# Single-residue variants of a minibinder against NrdR

The target was the transcriptional repressor NrdR from Clostridia.

Target sequence: MKCPVCNYHDSRVLDSRPVDDDASIKRRRECPMCGKRFTTYEVVDTVPIDVVKRSGKHEFFDKHKLMLGIQRACQKRPVNAEVIAASIEAELQNSIVNEVTSHDIGEMVLKRLRDIDIVSYIRFASVYREFTDIDSFMEEIRSLSKGRPRKPKKSAEAKTEEKTEESGEGTKKSAT

Starting binder sequence: QSPLNLAQLVEIFIDYMKNGKLEAMKEFKKQAEVNRKYFEENPEEISEKDRKLFELMSRGIDEYIAENQ

Backbone model:
């Protein structure tokens, strides 16, 4: 870190501690050239994720908007829309790309819902995939019914456990 | 025969599709007819999106029955 006084290109760290609820690291530094002591803050850099709509329009990814969309589709189901939306945000932030399609986001939601609650999966899919063809809809249903004629413990594969936040947060009465 | 909410309809639809028996499909058709009348008389009890899903399930059962008679 460059010295703010003499512009020497280096400084030593004397002390480091987390601040702002662990969101930043406060560091005390000393210039080896002039002895000046100063403070720096290290924060996580975030790059906005750009969402390309089917219309071709762009908007920034909004976790809250996604959460509300999931919540509407999973109304009165044991599904935690906030956890799902946060998981998708984390996956997008860990990607080396900063642009995704709304289609990709929809598929990310469906992948998680399939393991959490099949009713919520179907409700979200019916809206998101805009089934206009009955054969496509019935084929989707058949794939869910047969996709594990013996997937011996598909639900026993740890994936189900990590997606079972539905059990506490999404619970509600039937709505429709 | 009492109307069901959409989530209950989806659950039994999936169960009956897994069963694969014509009798189960006919039973779902009876339930769907009850629910259709209920939703027509109480349009506020179902959202437009959920109505589209209900219609897809109802049409899917009709097609299945027609193919397996």
């Amino acid at each position: 870190m460059k010295c703010p006084v003499c512009n020497y290109h280096d400084s030593r760290v004397l002390d480091s501690r987390p601040v702002d609820d662990d969101a930043s690291i406060k560091r005390r530094r000393e210039c080896p050239m002039c002895g000046k002591r100063f403070t720096t803050y290290e924060v996580v850099d975030t790059v906005p994720i750009d969402v390309v709509k089917r219309s071709g329009k762009h908007e920034f990814f909004d976790k809250h908007k996604l959460m509300l969309g999931i919540q509407r589709a999973c109304q009165k189901r044991p599904v935690n829309a906030e956890v799902i939306a946060a998981s998708i945000e984390a996956e997008l932030q860990n990607s080396i790309v900063n642009e995704v399609t709304s289609h990709d986001i929809g598929e990310m939601v469906l992948k998680r819902l399939r393991d959490i609650d099949i009713v919520s999966y179907i409700r979200f899919a019916s809206v998101y995939r805009e089934f206009t063809d009955i054969d496509s809809f019935m084929e989707e249903i058949r794939s869910l019914s047969k996709g594990r004629p013996r997937k011996p413990k598909k639900s026993a594969e740890a994936k189900t456990e990590e997606k079972t936040e539905e059990s506490g947060e999404g619970t509600k009465k039937s709505a429709t | 025969q009492s109307p069901l909410n959409l989530a209950q309809l989806v659950e039994i639809f999936i169960d009956y599709m897994k069963n694969g028996k014509l009798e189960a499909m006919k039973e779902f058709k009876k339930q769907a007819e009850v629910n259709r009348k209920y939703f027509e008389e109480n349009p506020e009890e179902i959202s437009e999106k959920d109505r589209k899903l209900f219609e897809l399930m109802s049409r899917g059962i009709d097609e299945y029955i027609a193919e397996n008679q």

All structures and binding effects were predicted by computation, and none was measured experimentally.

## Round 1: p.Met17Val

At first pass, p.Met17Val seemed to help predicted binding, and the variant became the running best. In binder helix 1, methionine had rested against target Met138 and Ile141, whereas valine touched only Ile141. Elsewhere, binder Glu67 gained a salt bridge to target Arg142, and binder Lys49 no longer lay near the like-charged target Arg72. Binder Val10 and Met57 lost contact with target Val119 and Phe137, respectively. The smaller side chain may have let the helices settle more favorably.

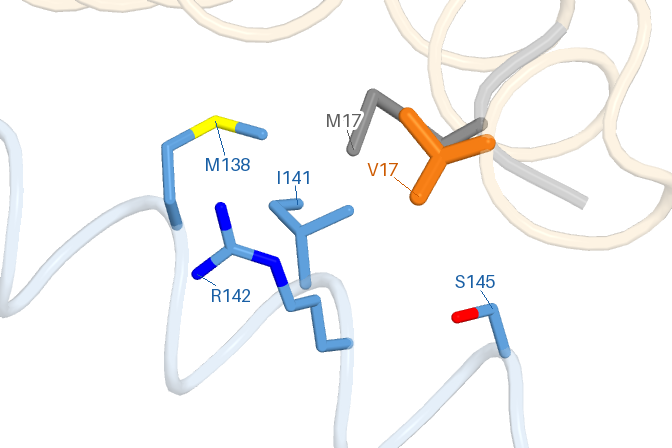
The p.Met17Val site, with the old side chain in gray, the new one in orange, and target Met138, Ile141, Arg142 and Ser145 in blue. In every panel, a dashed line is a polar contact in that particular model; the text follows the consensus of the predictions, so the two can differ.

## Round 2: p.Glu11Met

Incorporating p.Glu11Met was predicted to reduce affinity, so the running best stood. Glutamate in binder helix 1 had touched target Val119 and formed a salt bridge with target Arg77. Methionine preserved only the Val119 contact, suggesting that a negative charge was more useful here than added hydrophobic surface.

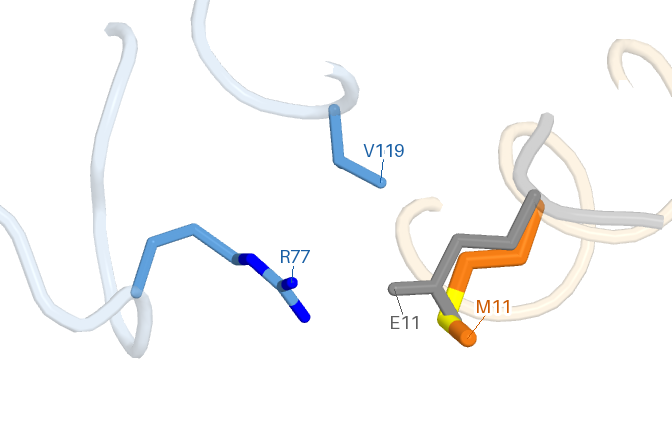
The p.Glu11Met site with target Arg77 and Val119.

## Round 3: p.Val17Leu

There was reason to expect that p.Val17Leu made binding to the target weaker, and valine was retained. Both residues contacted target Ile141. With leucine, binder Val10 and Ile14 gained contacts with target Val119 and Ile122, respectively, but binder Glu67 came near the similarly acidic target Asp135. Like methionine, leucine may have been too long for the binder to sit comfortably.

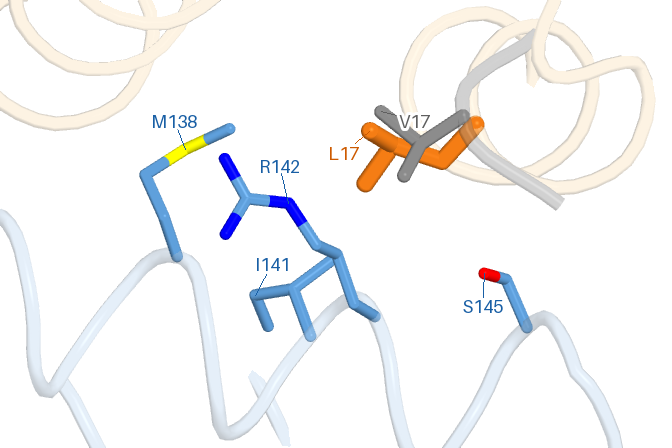
The p.Val17Leu site with target Met138, Ile141, Arg142 and Ser145.

## Round 4: p.Val10His

As for p.Val10His, the binder ended up with far worse predicted binding, and the change was dropped. Valine in binder helix 1 had lain against target Ile122. The variant could not be placed reliably on the target, so its contacts were unknown. A larger, polar ring probably fitted poorly against this aliphatic surface.

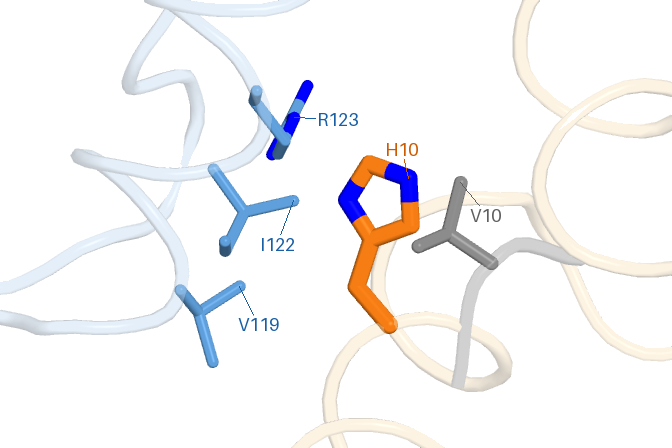
The p.Val10His site with target Val119, Ile122 and Arg123.

## Round 5: p.Glu63Ile

What p.Glu63Ile produced was weaker computed binding, leaving the running best unchanged. Glutamate in binder helix 3 had sat close to the negative charge of target Asp135. Isoleucine removed that pairing and contacted target Ile134 and Met138. Both differences looked favorable, so the contacts did not explain the result.

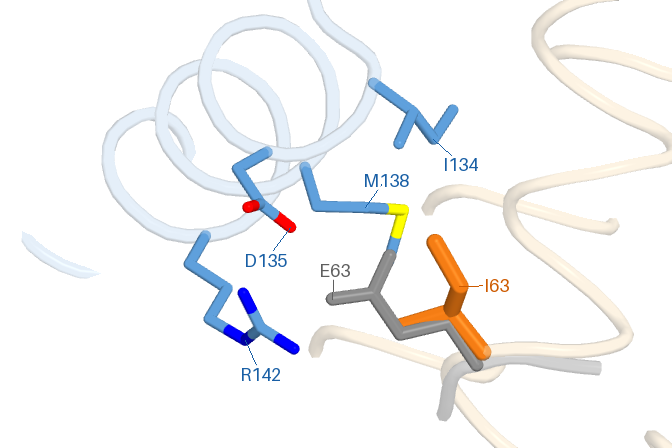
The p.Glu63Ile site with target Ile134, Asp135, Met138 and Arg142.

## Round 6: p.Leu56Ile

On a quick assessment, p.Leu56Ile seemed to hurt predicted binding, and it was not kept. Leucine in binder helix 3 had nestled against target Phe131 and Phe137. Isoleucine touched both and also reached target Ile134. Its branch nearer the backbone may have suited the aromatic surface or the helix less well, despite the added contact.

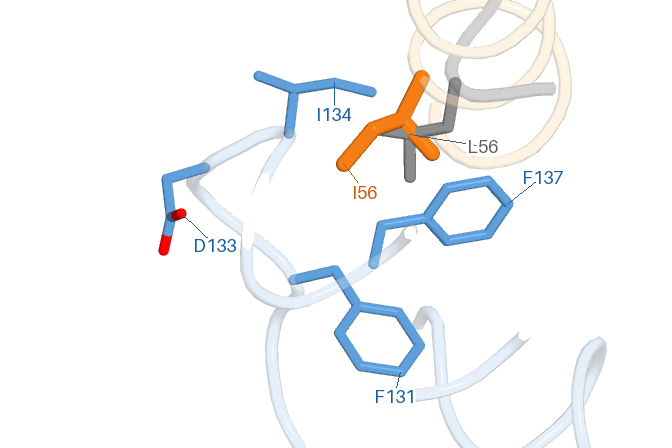
The p.Leu56Ile site with target Phe131, Asp133, Ile134 and Phe137.

## Round 7: p.Leu56Arg

Incorporating p.Leu56Arg was predicted to reduce affinity sharply, and leucine again stayed. No dependable bound arrangement emerged for the variant. Arginine would have brought a long, charged side chain to where leucine met target Phe131 and Phe137, and the cost of burying that charge was a plausible cause.

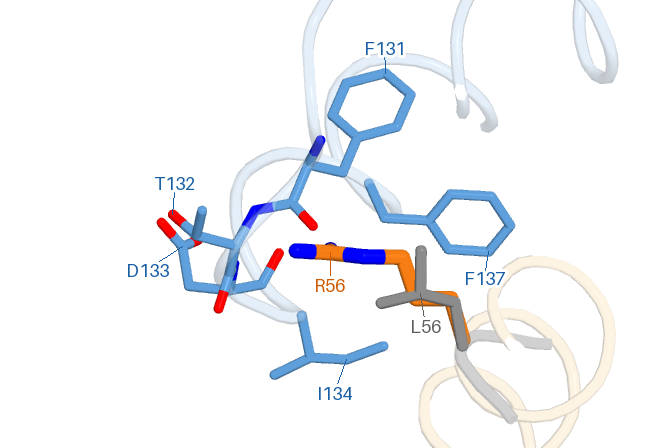
The p.Leu56Arg variant overlaid on the earlier design's pose, with target Phe131, Thr132, Asp133, Ile134 and Phe137.

## Round 8: p.Lys49Asp

There was reason to expect that p.Lys49Asp made binding stronger, and it joined Val17 in the running best. Lysine and aspartate at this position in binder helix 3 both touched target Val127, so direct contacts did not account for the gain. Target Arg72 had been near the lysine in the starting design, however, and a negative charge may have suited that neighborhood at longer range.

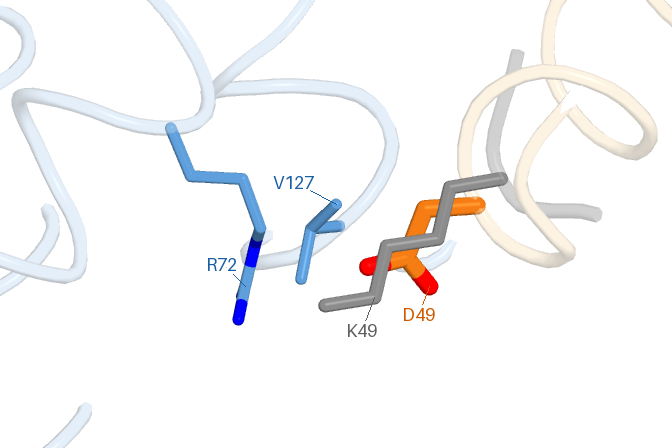
The p.Lys49Asp site with target Arg72 and Val127.

## Round 9: p.Ile14Tyr

With p.Ile14Tyr, the binder ended up binding better in the predictions, and the change was carried forward alongside Val17 and Asp49. Isoleucine in binder helix 1 had reached only target Ile118. Tyrosine kept that contact and extended to target Ile122, Leu144 and Ser145. Its ring probably filled space between these helical stretches of the target that isoleucine had left open.

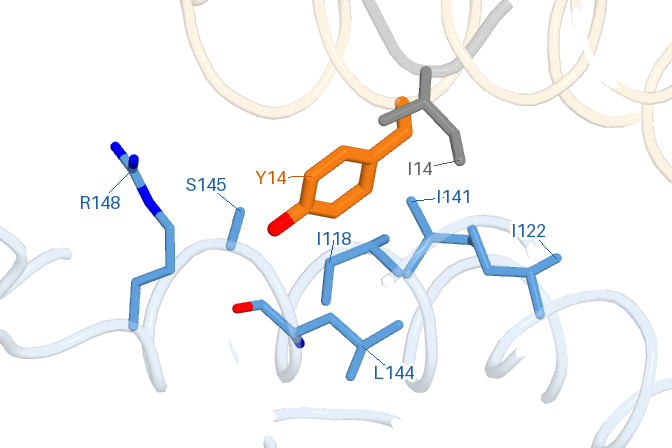
The p.Ile14Tyr site with target Ile118, Ile122, Ile141, Leu144, Ser145 and Arg148.

## Round 10: p.Glu63Lys

What p.Glu63Lys produced was essentially unaltered predicted binding, so the running best kept glutamate. Lysine maintained the contact with target Ile134 and turned the like-charge pairing with target Asp135 into a salt bridge. The attraction may have been offset by the cost of ordering a flexible side chain and displacing its surrounding water.

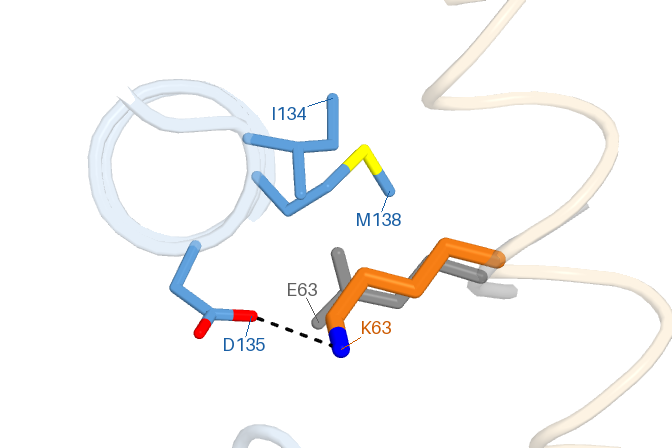
The p.Glu63Lys site with target Ile134, Asp135 and Met138.

## Round 11: p.Asp50Gln

At first pass, p.Asp50Gln seemed to hurt modelled binding severely, and it was discarded. Aspartate in binder helix 3 had formed a salt bridge with target Arg123. The longer, neutral glutamine only grazed that arginine, and the binder shifted on the target. This charge pair probably helped hold the binder in position.

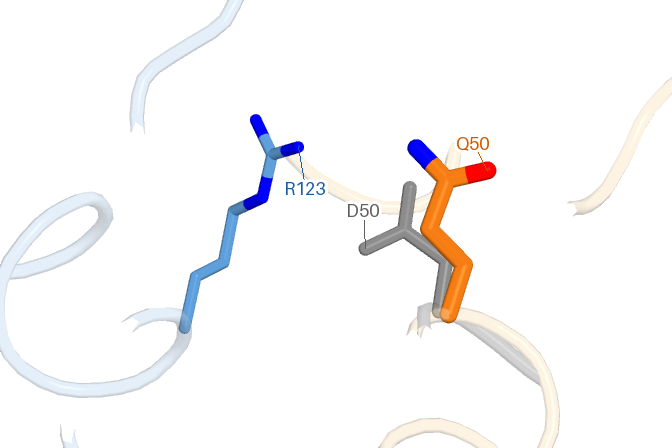
The p.Asp50Gln site with target Arg123, the old binder overlaid on the new pose.

## Round 12: p.Lys18Leu

Incorporating p.Lys18Leu lowered the computed affinity, and the running best stood. Lysine in binder helix 1 had touched target Ser145 while lying near the positive target Arg148. Leucine kept the serine contact without the like charge, but the binder moved. Binder Val17 and Met57 gained contacts with target Arg142 and Phe137, respectively, while binder Glu67 lost its salt bridge to Arg142. That rearrangement may have outweighed any relief from repulsion.

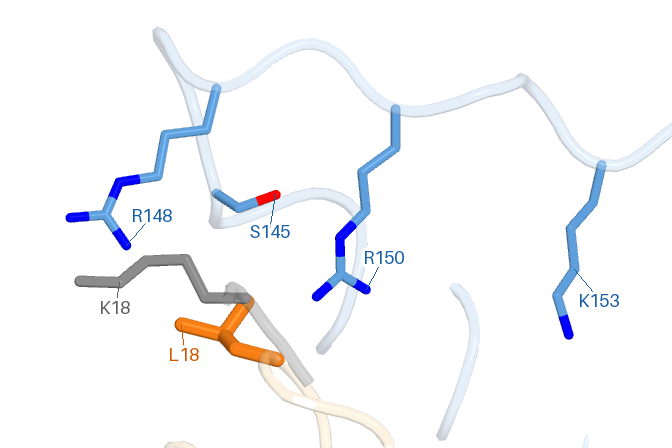
The p.Lys18Leu site with target Ser145, Arg148, Arg150 and Lys153.

## Round 13: p.Phe13Met

There was reason to expect weaker binding from p.Phe13Met, which was not adopted. Phenylalanine in binder helix 1 had spanned target Phe137, Met138 and Ile141, and methionine retained all but Ile141. A broad, rigid ring apparently covered this hydrophobic patch better than a narrow, flexible chain.

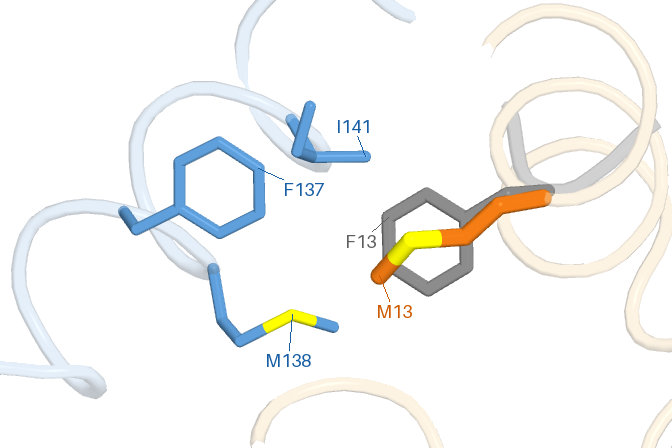
The p.Phe13Met site with target Phe137, Met138 and Ile141.

## Round 14: p.Gly60Leu

As for p.Gly60Leu, predicted binding ended up far worse, and glycine remained. In binder helix 3, glycine had made only glancing contact with target Ile134 and Met138. With leucine, the position of the binder became uncertain. The sparse contact at glycine probably reflected a close approach that left no room for a bulky side chain.

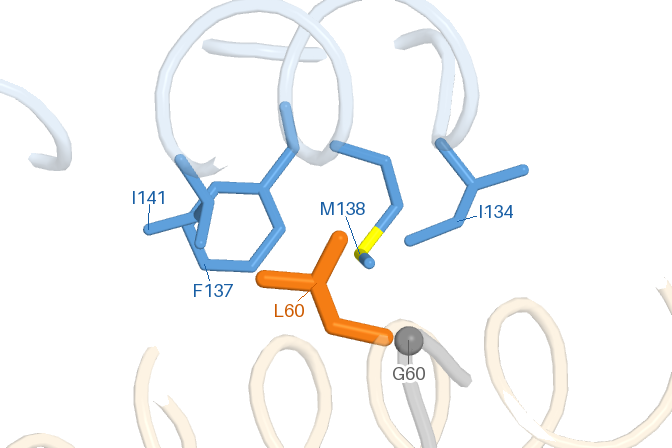
The p.Gly60Leu variant overlaid on the earlier design's pose, with target Ile134, Phe137, Met138 and Ile141.

## Round 15: p.Glu63Leu

What p.Glu63Leu produced was computed binding about equal to that of the running best, which was retained. Leucine kept the contact with target Ile134, added target Met138 and removed the negative charge beside target Asp135. Isoleucine had made the same contacts but fared worse than glutamate in an earlier design. Leucine's greater compatibility with helices might explain the difference, although the added packing brought no evident benefit in either case.

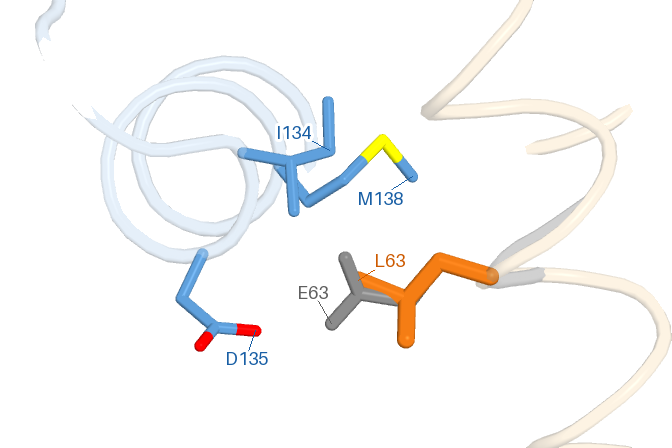
The p.Glu63Leu site with target Ile134, Asp135 and Met138, the old binder overlaid on the new pose.

## Round 16: p.Glu67Trp

On a quick assessment, p.Glu67Trp seemed to hurt predicted binding, and it was set aside. Glutamate in binder helix 3 had formed a salt bridge with target Arg142, whereas tryptophan found no consistent partner. The binder shifted, and its Met57 met target Phe137. That contact apparently failed to compensate for the lost charge pair.

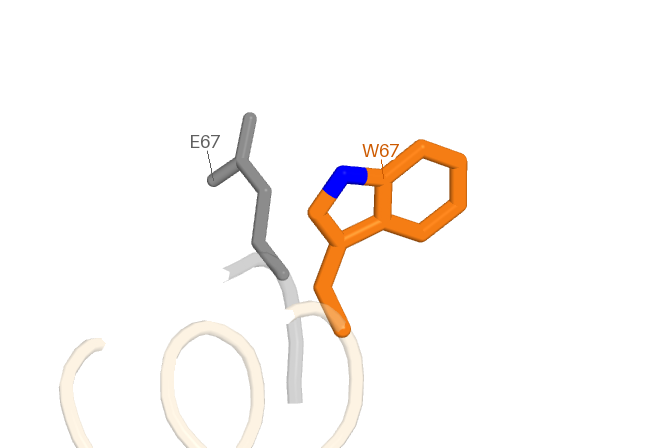
The p.Glu67Trp site, with the old binder overlaid on the new pose and no target residue near enough to be drawn.

## Round 17: p.Tyr14Leu

Incorporating p.Tyr14Leu was expected to reduce affinity, so tyrosine stayed. Leucine preserved the contacts with target Ile118 and Ile122 and picked up target Ile141, but lost target Leu144 and Ser145. Together with the isoleucine comparison, this suggested that tyrosine's reach mattered, although the roles of its ring and hydroxyl were not separated.

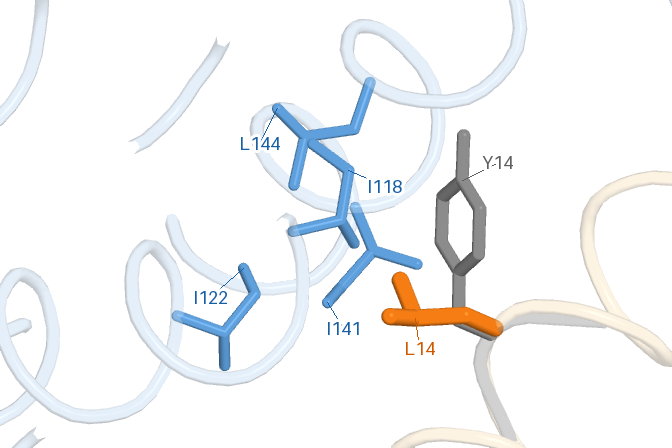
The p.Tyr14Leu site with target Ile118, Ile122, Ile141 and Leu144, the old binder overlaid on the new pose.

## Round 18: p.Glu11Val

There was reason to expect that p.Glu11Val made binding weaker, and it was not kept. Glutamate had rested against target Val119, which valine scarcely reached. Binder Val17 and Met57 gained contacts with target Met138 and Phe137, respectively, while binder Glu67 lost its salt bridge to target Arg142. In this running best, binder Glu11 showed no salt bridge to target Arg77, so poorer packing, the Glu67 loss or weaker long-range attraction could have been responsible.

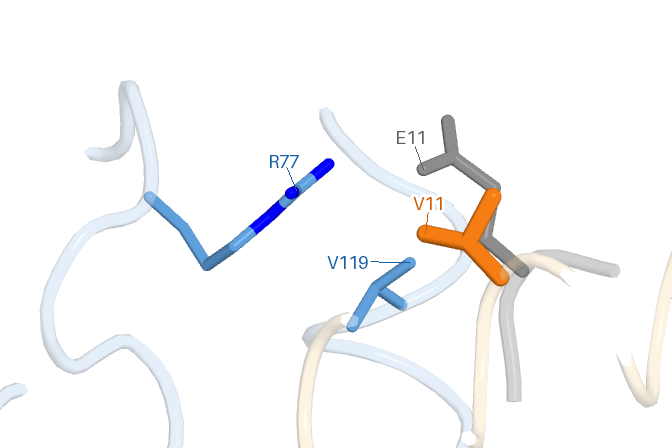
The p.Glu11Val site with target Arg77 and Val119.

## Final design

The overall best design carried p.Ile14Tyr/p.Met17Val/p.Lys49Asp. It was predicted to bind far better than the starting design, and its interface was modelled with confidence.

Final binder sequence: QSPLNLAQLVEIFYDYVKNGKLEAMKEFKKQAEVNRKYFEENPEEISEDDRKLFELMSRGIDEYIAENQ

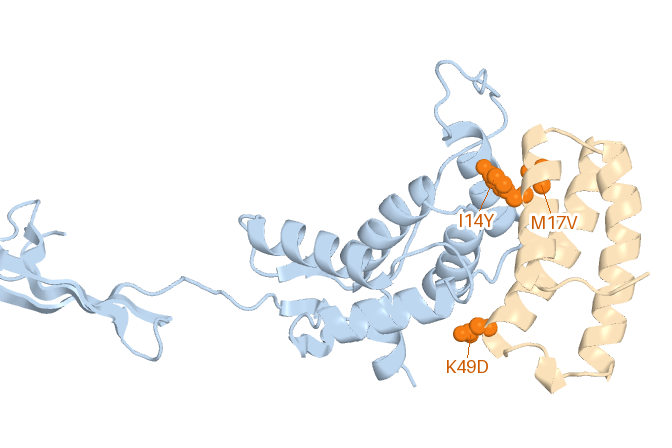
The final complex, with the target in pale blue, the binder in pale orange, and the side chains that differ from the start as orange spheres.

## What the target wanted from a binder

The predictions favored a closely fitted hydrophobic face built from binder helices 1 and 3. In helix 1, this meant nonpolar Val10 against target Val119 and Ile122, aromatic Phe13 over target Phe137, Met138 and Ile141, long-reaching Tyr14 from target Ile118 to Ser145, and compact Val17 against target Ile141. In helix 3, Leu56 suited target Phe131 and Phe137, and position 60 was best left as glycine. Binder Leu53 and Arg59 also contacted the target but were never varied.

Around that face, the predictions favored acidic binder residues: above all Asp50, paired with target Arg123, along with Glu67, paired with target Arg142, and Glu11 and Asp49. Lysine was preferred to leucine at binder position 18, while neither a salt bridge nor extra packing improved position 63.

The changes most strongly disfavored were histidine at binder position 10, arginine at 56, leucine's bulk at 60 and glutamine in place of Asp50. Hydrophobic replacements for the charged binder residues at 11, 18 and 67 also weakened predicted binding, even when new contacts appeared elsewhere.